# Designing a minibinder for an 8-oxo-dGTP diphosphatase

A methionine sits on one helix of this target, its flexible, sulfur-containing side chain among several valines, with a cluster of glutamates nearby. The protein is an 8-oxo-dGTP diphosphatase from the Microgenomates group, and the binder has 64 residues.

Target sequence, possibly a single domain: MRKFAVAAVIRQGNKILLHQRSMSSRGQAGKWENAGGEVENDETPEQAIVREIMEELNVVFVPGKILYEDDFENGEDVWHVMVFGGTITGSPKIVSEEISMSLKWYEISKLNEVDLASYTRQDFLKFGWVK

Starting binder: NEEEEEKAYEVLKELLKLYFKKKGRKKMTEEEITEYLEKQGYSKNFIKFVIRIIKDTPLKKVLL

Co-folded model of the target and the binder:
């Protein structure tokens, strides 16, 4: 089945905002990633990422350009993932502890030290932010 | 100014919450946004500022 997902690289200067996946998460529990989620029916990718960031972090995300997009297989599904760069206005906070257990602004230069979700590390490899 | 911009983004957050709660997620016209915000008690000048922010950023692709 073909599915669509979006994620946000939320940047302020030399830092990006990551959330730590809750320990109840189905995969990559406790790992750090960009906030995001699945695109719903009747939704554009821009609408989806603005909705997901509001639902997860209670802030307005202003999406910029797509930094990366590609397809990948996961079981019988083919996912199209779009990673947006952009900014937020306001103070982000965890809305649901079932989704996020922590939030942190990380310096891009120190991302090698972060326990990143596997797909997030792959994205950051492409951006030159990790080795 | 930055203080007015922060207030505008708080209003935008409430508009986005309203938009995402609606079944079908029908986009709003500028007139509909204006009428809604007038009912909430915001001044016409402030409402024009909120709409300018929407139109000058990619948020227009979300709300309009």
């Amino acid at each position: 089945m073909r599915k669509f997902a979006v994620a946000a690289v939320i940047r302020q200067g030399n830092k990006i905002l990551l959330h730590q996946r809750s320990m109840s998460s189905r995969g990559q529990a406790g790992k750090w990633e960009n906030a995001g989620g699945e695109v719903e029916n009747d939704e554009t990718p821009e609408q989806a990422i603005v909705r997901e960031i509001m639902e997860e972090l209670n802030v307005v995300f202003v999406p910029g350009k797509i930094l990366y997009e590609d397809d990948f297989e996961n079981g019988e599904d083919v996912w199209h993932v779009m990673v947006f760069g952009g900014t937020i206005t306001g103070s982000p906070k965890i809305v649901s502890e079932e989704i996020s257990m922590s939030l942190k602004w990380y310096e891009i230069s120190k991302l090698n030290e972060v326990d990143l979700a596997s797909y997030t590390r792959q994205d950051f490899l492409k951006f030159g932010w990790v080795k | 100014n930055e203080e007015e911009e922060e207030k505008a983004y708080e209003v935008l957050k409430e508009l986005l919450k309203l938009y995402f709660k609606k079944k079908g997620r029908k986009k709003m016209t500028e007139e509909e946004i204006t009428e809604y915000l007038e009912k909430q008690g915001y001044s016409k000048n402030f409402i024009k500022f909120v709409i300018r922010i929407i139109k000058d950023t990619p948020l227009k692709k979300v709300l309009l």

Every structure and every effect on binding described here comes from computation, not experiment.

The binder's first helix lies against the target's Val50, Met54 and Val60, its fourth helix reaches Glu46, Gln47 and Pro63, and a loop approaches Glu40 and Glu43. All mutations are in the binder. Each mutant is built from and compared with the reference, the best design so far.

## 1. Y9H and L16Y

What happens with histidine at position 9 and tyrosine at 16? Predicted binding is greatly reduced. In the reference, the binder's Tyr9 rests on the target's Val60 and Thr89, and its Leu16 on Val50, Met54 and Val60. The mutant cannot be placed reliably. A bulkier, more polar residue at 16 may fit poorly, but either mutation could be responsible.

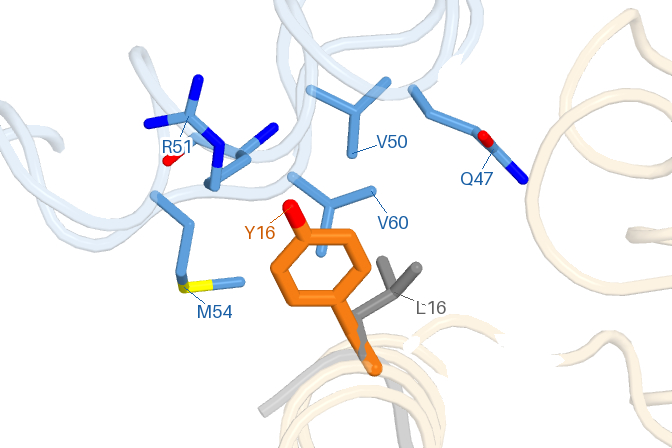
L16Y beside the target's Val50, Met54 and Val60, with the old side chain gray, the new one orange and target residues blue. In every panel, a dashed line is a polar contact in that particular model; the text follows the consensus of the predictions, so the two can differ.

## 2. P58I

Can isoleucine replace the proline in the binder's fourth helix? P58I is predicted to be deleterious. The proline touches the target's Pro63, and the mutant has no dependable pose. Perhaps a larger, branched side chain is awkward here, hydrophobic though it is.

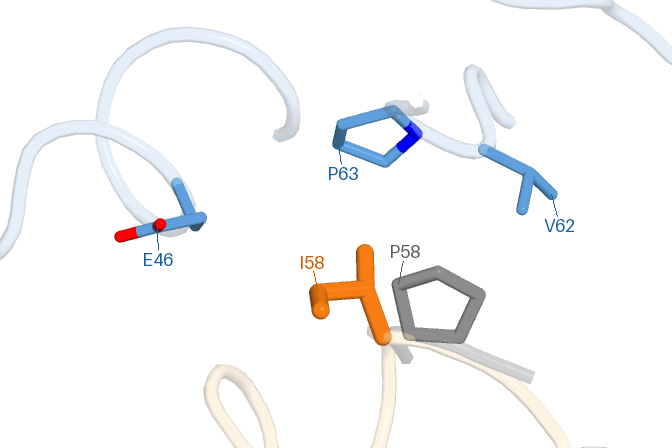
P58I near the target's Glu46, Val62 and Pro63.

## 3. L16E

How does glutamate fare at position 16? It is predicted to diminish binding sharply, and the binder's placement becomes uncertain. Leucine lies among the target's Val50, Met54 and Val60, where a carboxylate would probably lose its water without gaining a polar partner.

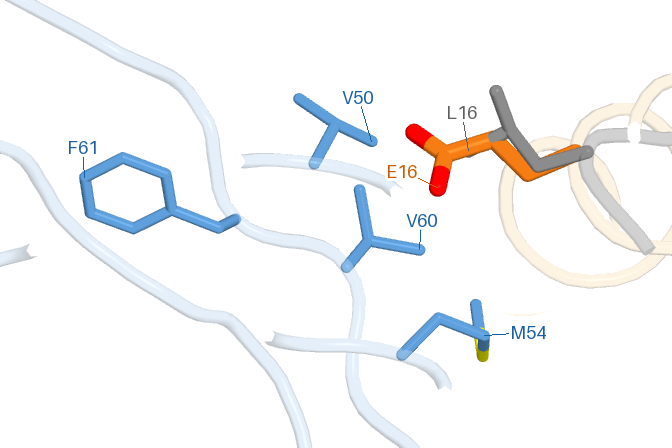
L16E among the target's Val50, Met54 and Val60.

## 4. V62A

What if the binder's Val62 shrinks to alanine? Predicted binding is reduced, and no clear pose emerges. This fourth-helix valine nestles against the target's Glu46, Gln47 and Val50, while its backbone hydrogen-bonds to Gln47. Alanine could still offer that backbone, so the missing methyl groups are the likelier cause.

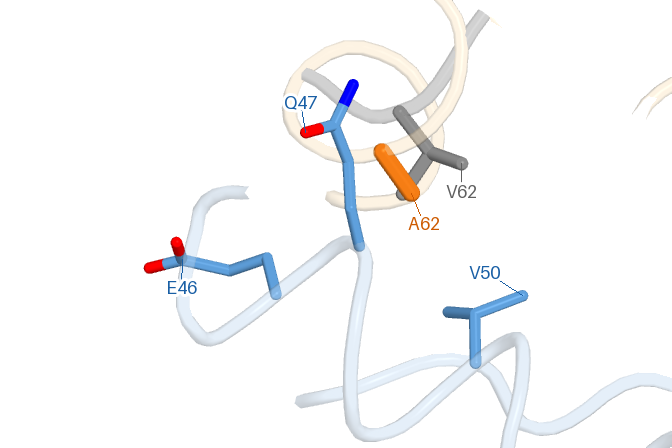
V62A facing the target's Glu46, Gln47 and Val50.

## 5. K7R and K13F

What follows when two first-helix lysines become arginine and phenylalanine? The pair is predicted to boost binding, and this mutant becomes the reference.

Lys13 touched the target's Asn58 and Val60 and hydrogen-bonded to the Asn58 backbone. Phe13 gives up that bond but covers Met54, Asn58, Val59 and Val60. The binder's Lys17 loses its own bond to Asn58, while its Tyr19 and Leu59 gain packing against the target's Gln47 and Val62, respectively. Position 7 makes no lasting contact before or after, so broader nonpolar coverage by the ring is a plausible explanation, though K13F is not tested alone.

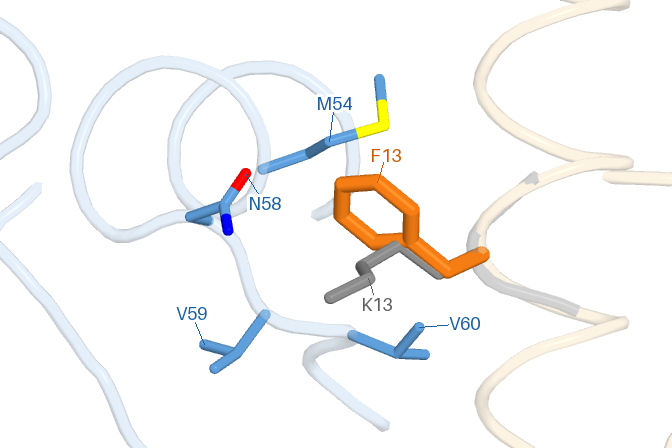
K13F against the target's Met54, Asn58, Val59 and Val60.

## 6. Y9T and L16E

Does threonine at 9 alter the picture for glutamate at 16? Predicted binding is again severely reduced, with no trustworthy pose. The binder's Tyr9, which now spans the target's Val60, Val62 and Thr89, is shortened, and a charge replaces leucine at the hydrophobic patch. Since L16E alone was already very costly, we learn little about threonine.

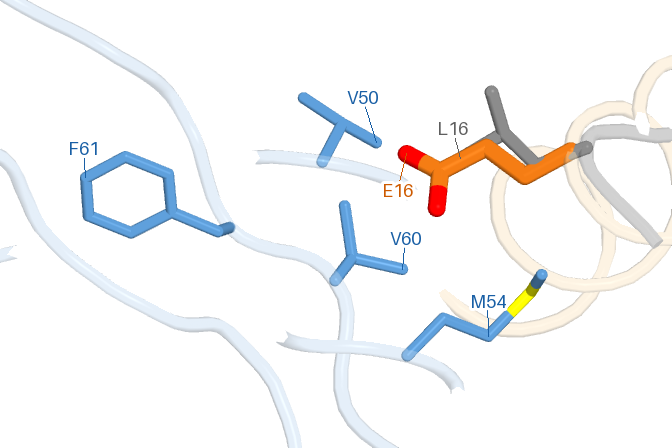
L16E, made together with Y9T, near the target's Val50, Met54 and Val60.

## 7. F20A

What does trading Phe20 for alanine do? The mutation is predicted to be deleterious. From the first helix, the ring covers the target's Gln47, Val50, Arg51 and Met54, whereas alanine only grazes Met54. The binder's Arg25 gains contact with the target's Asp42, apparently too little to replace the lost surface.

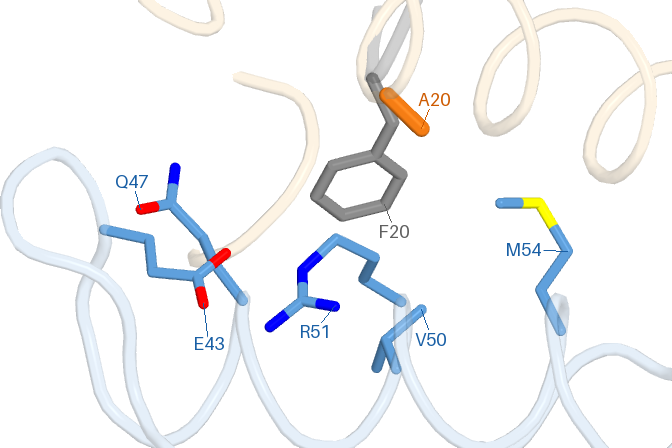
F20A opposite the target's Gln47, Val50, Arg51 and Met54.

## 8. Y9I and P58E

How about isoleucine at 9 and glutamate at 58? Together they are predicted to diminish binding. Ile9 keeps the target's Thr89 but misses Val60 and Val62. The binder's Glu58 still touches the target's Pro63, but brings negative charge close to Glu46. Elsewhere, the binder's Lys61 gains a salt bridge to Glu46, and its Thr57 replaces Leu59 against the target's Val62. Lost packing and repulsion could both contribute.

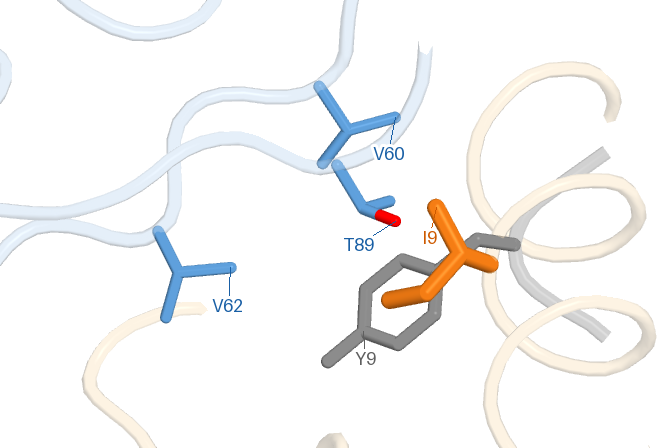
Y9I near the target's Val60, Val62 and Thr89.

## 9. F13Q and V62E

Can glutamine and glutamate stand in for the binder's Phe13 and Val62? Predicted binding is drastically reduced, and the complex cannot be modelled with confidence. F13Q removes the ring covering the target's Met54 and Val60, while V62E puts an acid where valine met Val50 and the acidic Glu46. Both look unfavorable, but their shares are unknown.

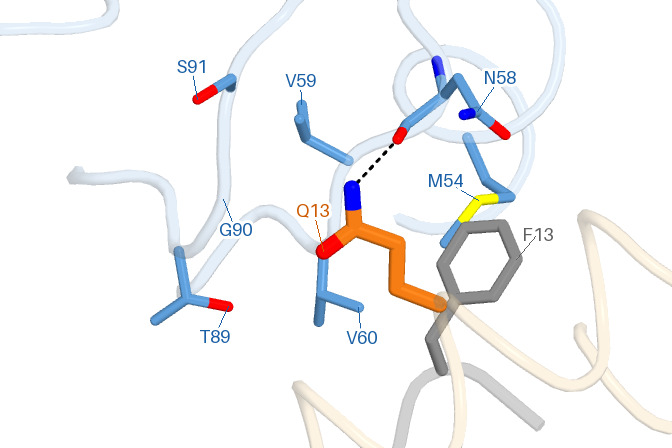
F13Q near the target's Met54, Asn58, Val59 and Val60.

## 10. Y9L

Is leucine enough at position 9? On its own, Y9L is predicted to be strongly deleterious, leaving the pose unresolved. Tyrosine stretches across the target's Val60, Val62 and Thr89. Leucine is hydrophobic too, which suggests that the long, flat shape of tyrosine matters, and possibly its hydroxyl.

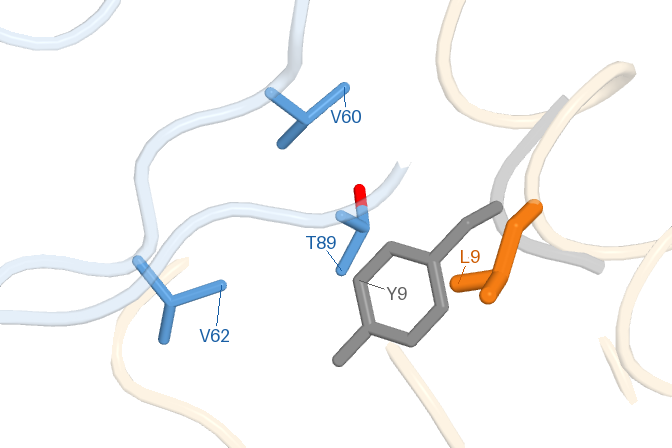
Y9L beside the target's Val60, Val62 and Thr89.

## 11. L12I

What comes of swapping Leu12, in the first helix, for its isomer? Predicted binding is improved, and Ile12 joins the reference. Both side chains merely brush the target's Val60, and the binder's Lys17 loses contact with Met54. The contacts do not explain the gain.

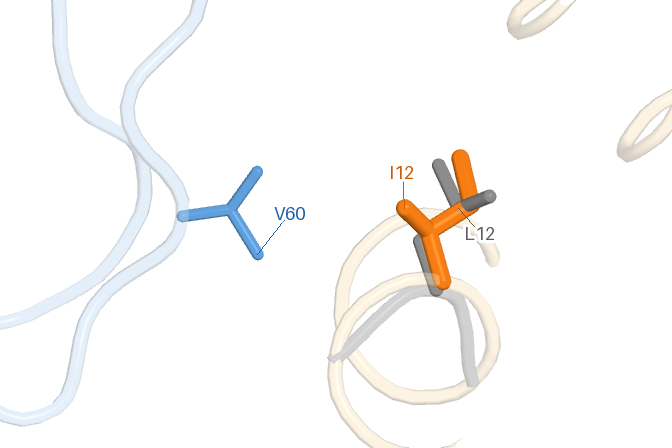
L12I near the target's Val60.

## 12. Y9N and R25H

What if asparagine takes position 9 and histidine takes loop position 25? The combination is predicted to diminish binding greatly. Asn9 retains only the target's Thr89. Arginine formed salt bridges with the target's Glu40 and Glu43, despite the positive Arg51 nearby, but the shorter, mostly uncharged histidine just leans on Glu43.

The binder's Leu16 and Lys17 pick up Met54, while Phe20 shifts from Met54 to Val50. This rearrangement apparently cannot offset the losses at the two mutated positions.

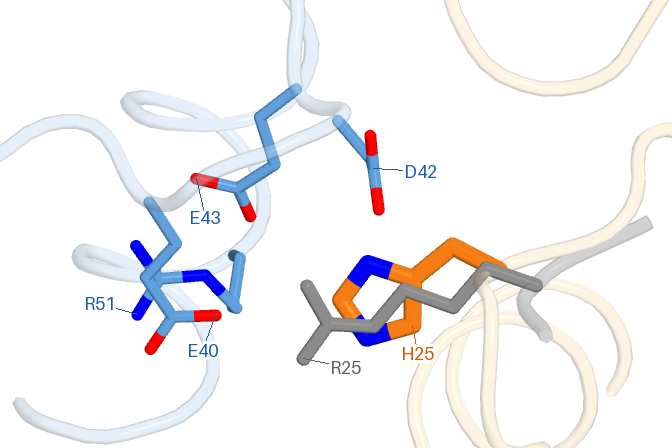
R25H among the target's Glu40, Asp42, Glu43 and Arg51.

## 13. L59M and K61M

How do two methionines fare in the fourth helix? Predicted binding is reduced by a wide margin. The binder's Leu59 touched the target's Val60 and Val62, but Met59 keeps only Val60. Lys61 packed and formed a salt bridge with the target's Glu46, whereas Met61 hardly reaches Glu46 or Gln47. The binder's Val62 also loses Glu46, although its Pro58 gains the target's Val62. A looser fit of this helix may be the cause.

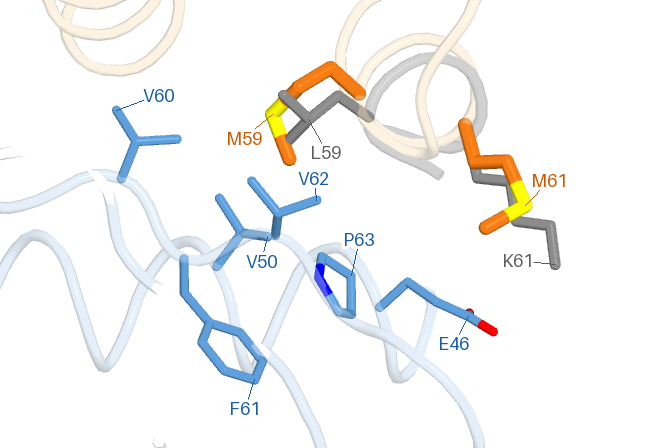
L59M and K61M near the target's Glu46, Val60 and Val62.

## 14. F13I and R25I

And isoleucine at both 13 and 25? This pair is predicted to be highly deleterious. Ile13 holds the target's Val59 and Val60 but loses Met54 and Asn58, which the binder's Lys17 now contacts. Ile25 cannot form salt bridges and only skims Asp42, Glu43 and Gln47. The target's Gln47 also loses its packing with the binder's Tyr19 and its bond to the binder's Val62 backbone. Less coverage and lost charge pairing may both count.

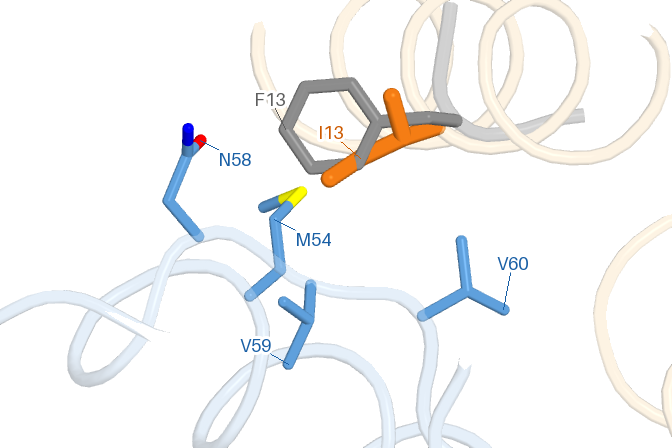
F13I beside the target's Met54, Asn58, Val59 and Val60.

## 15. G24K and P58G

What happens when a loop glycine becomes lysine and the binder's Pro58 becomes glycine? Predicted binding is improved, and both mutations are carried forward. Position 24 has no persistent target contact either way, and Gly58 retains only a faint touch on the target's Pro63. The binder's Thr57 takes over from Leu59 against the target's Val62.

The contacts offer no clear reason. Added positive charge might suit the acidic surface, or glycine might let the fourth helix settle, in keeping with the poorer results for mutants carrying larger residues at 58.

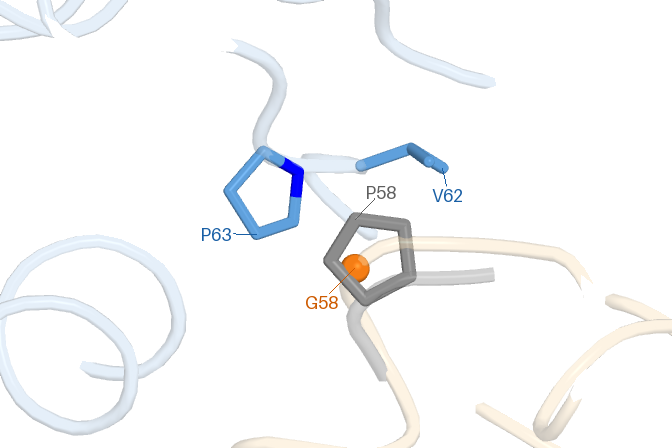
P58G near the target's Val62 and Pro63.

## 16. L16W and K27Q

Is there a place for tryptophan at 16, with glutamine at loop position 27? The mutant is predicted to diminish binding steeply and has no convincing pose. Here Leu16 sits against the target's Val50 and Val60, while Lys27 scarcely meets Gln47. Crowding by the large indole seems the likelier problem, although K27Q cannot be excluded.

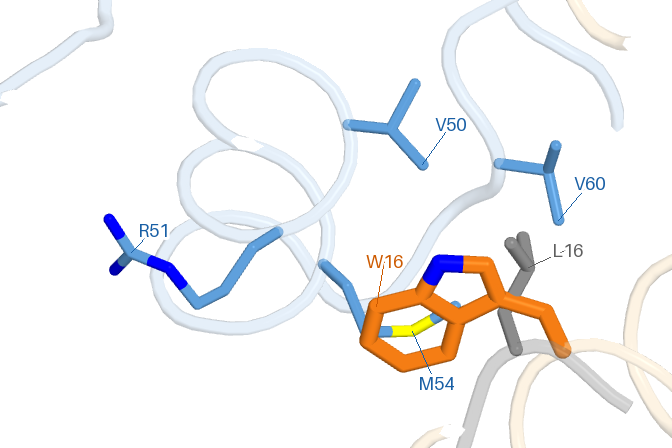
L16W among the target's Val50, Arg51, Met54 and Val60.

## 17. Y19L

What is the effect of leucine in place of the first helix's Tyr19? It is predicted to be beneficial, giving a new reference. Tyrosine both packed against and hydrogen-bonded to the target's Gln47, and leucine keeps just the packing. The binder's Arg25 gains packing on the target's Glu43 and its Leu59 regains the target's Val62, while its Lys61 loses the salt bridge to Glu46. The smaller side chain may let its neighbors fit better, outweighing two polar links.

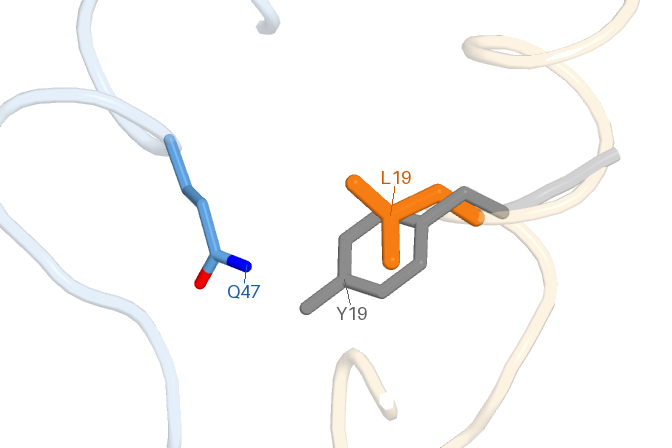
Y19L next to the target's Gln47.

## 18. K27R

Does arginine differ from lysine at position 27? The swap is predicted to be neutral, so the reference keeps lysine. Both are positive and make only glancing contact with the target's Gln47, leaving arginine little to exploit.

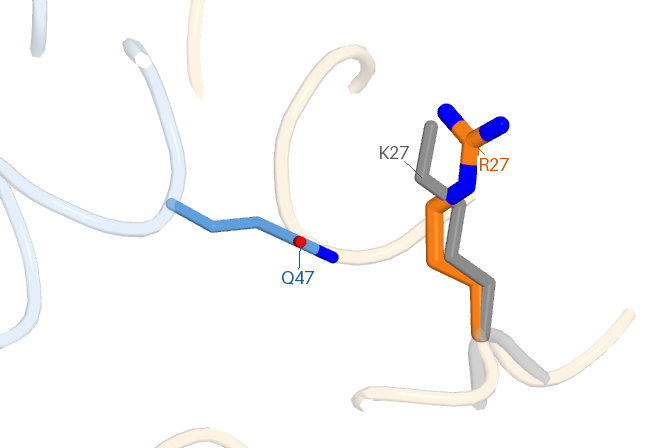
K27R near the target's Gln47.

## What this target wants

The best design is the mutant from trial 17, carrying K7R, L12I, K13F, Y19L, G24K and P58G. Its interface is modelled confidently, and its predicted binding is much improved over the start.

Final binder: NEEEEERAYEVIFELLKLLFKKKKRKKMTEEEITEYLEKQGYSKNFIKFVIRIIKDTGLKKVLL

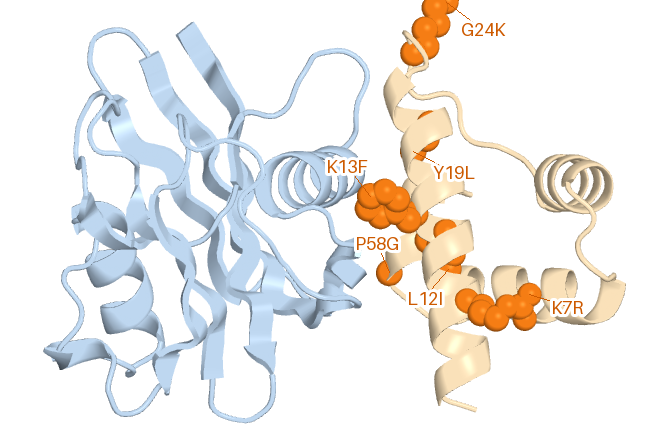
The final complex, with the target pale blue, the binder pale orange and side chains that differ from the start as orange spheres.

The predictions favor a first helix that covers the target's Val50, Met54 and Val60 with well-fitted, largely nonpolar side chains: tyrosine at 9, phenylalanine at 13 and 20, and leucine at 16. Isoleucine is preferred at 12, and leucine at 19 against the target's Gln47.

They also favor valine at binder position 62, packed against the target's Glu46, Gln47 and Val50. Mutants with paired changes lend more tentative support to arginine at 25, facing the target's Glu40 and Glu43, and to glycine at 58, leucine at 59 and lysine at 61.

The predictions argue against charge or large rings at 16, smaller side chains at 9, 20 or 62, isoleucine at 58 and, less certainly, acids near the target's Glu46. Individual hydrogen bonds appear more dispensable than close packing over the hydrophobic patch.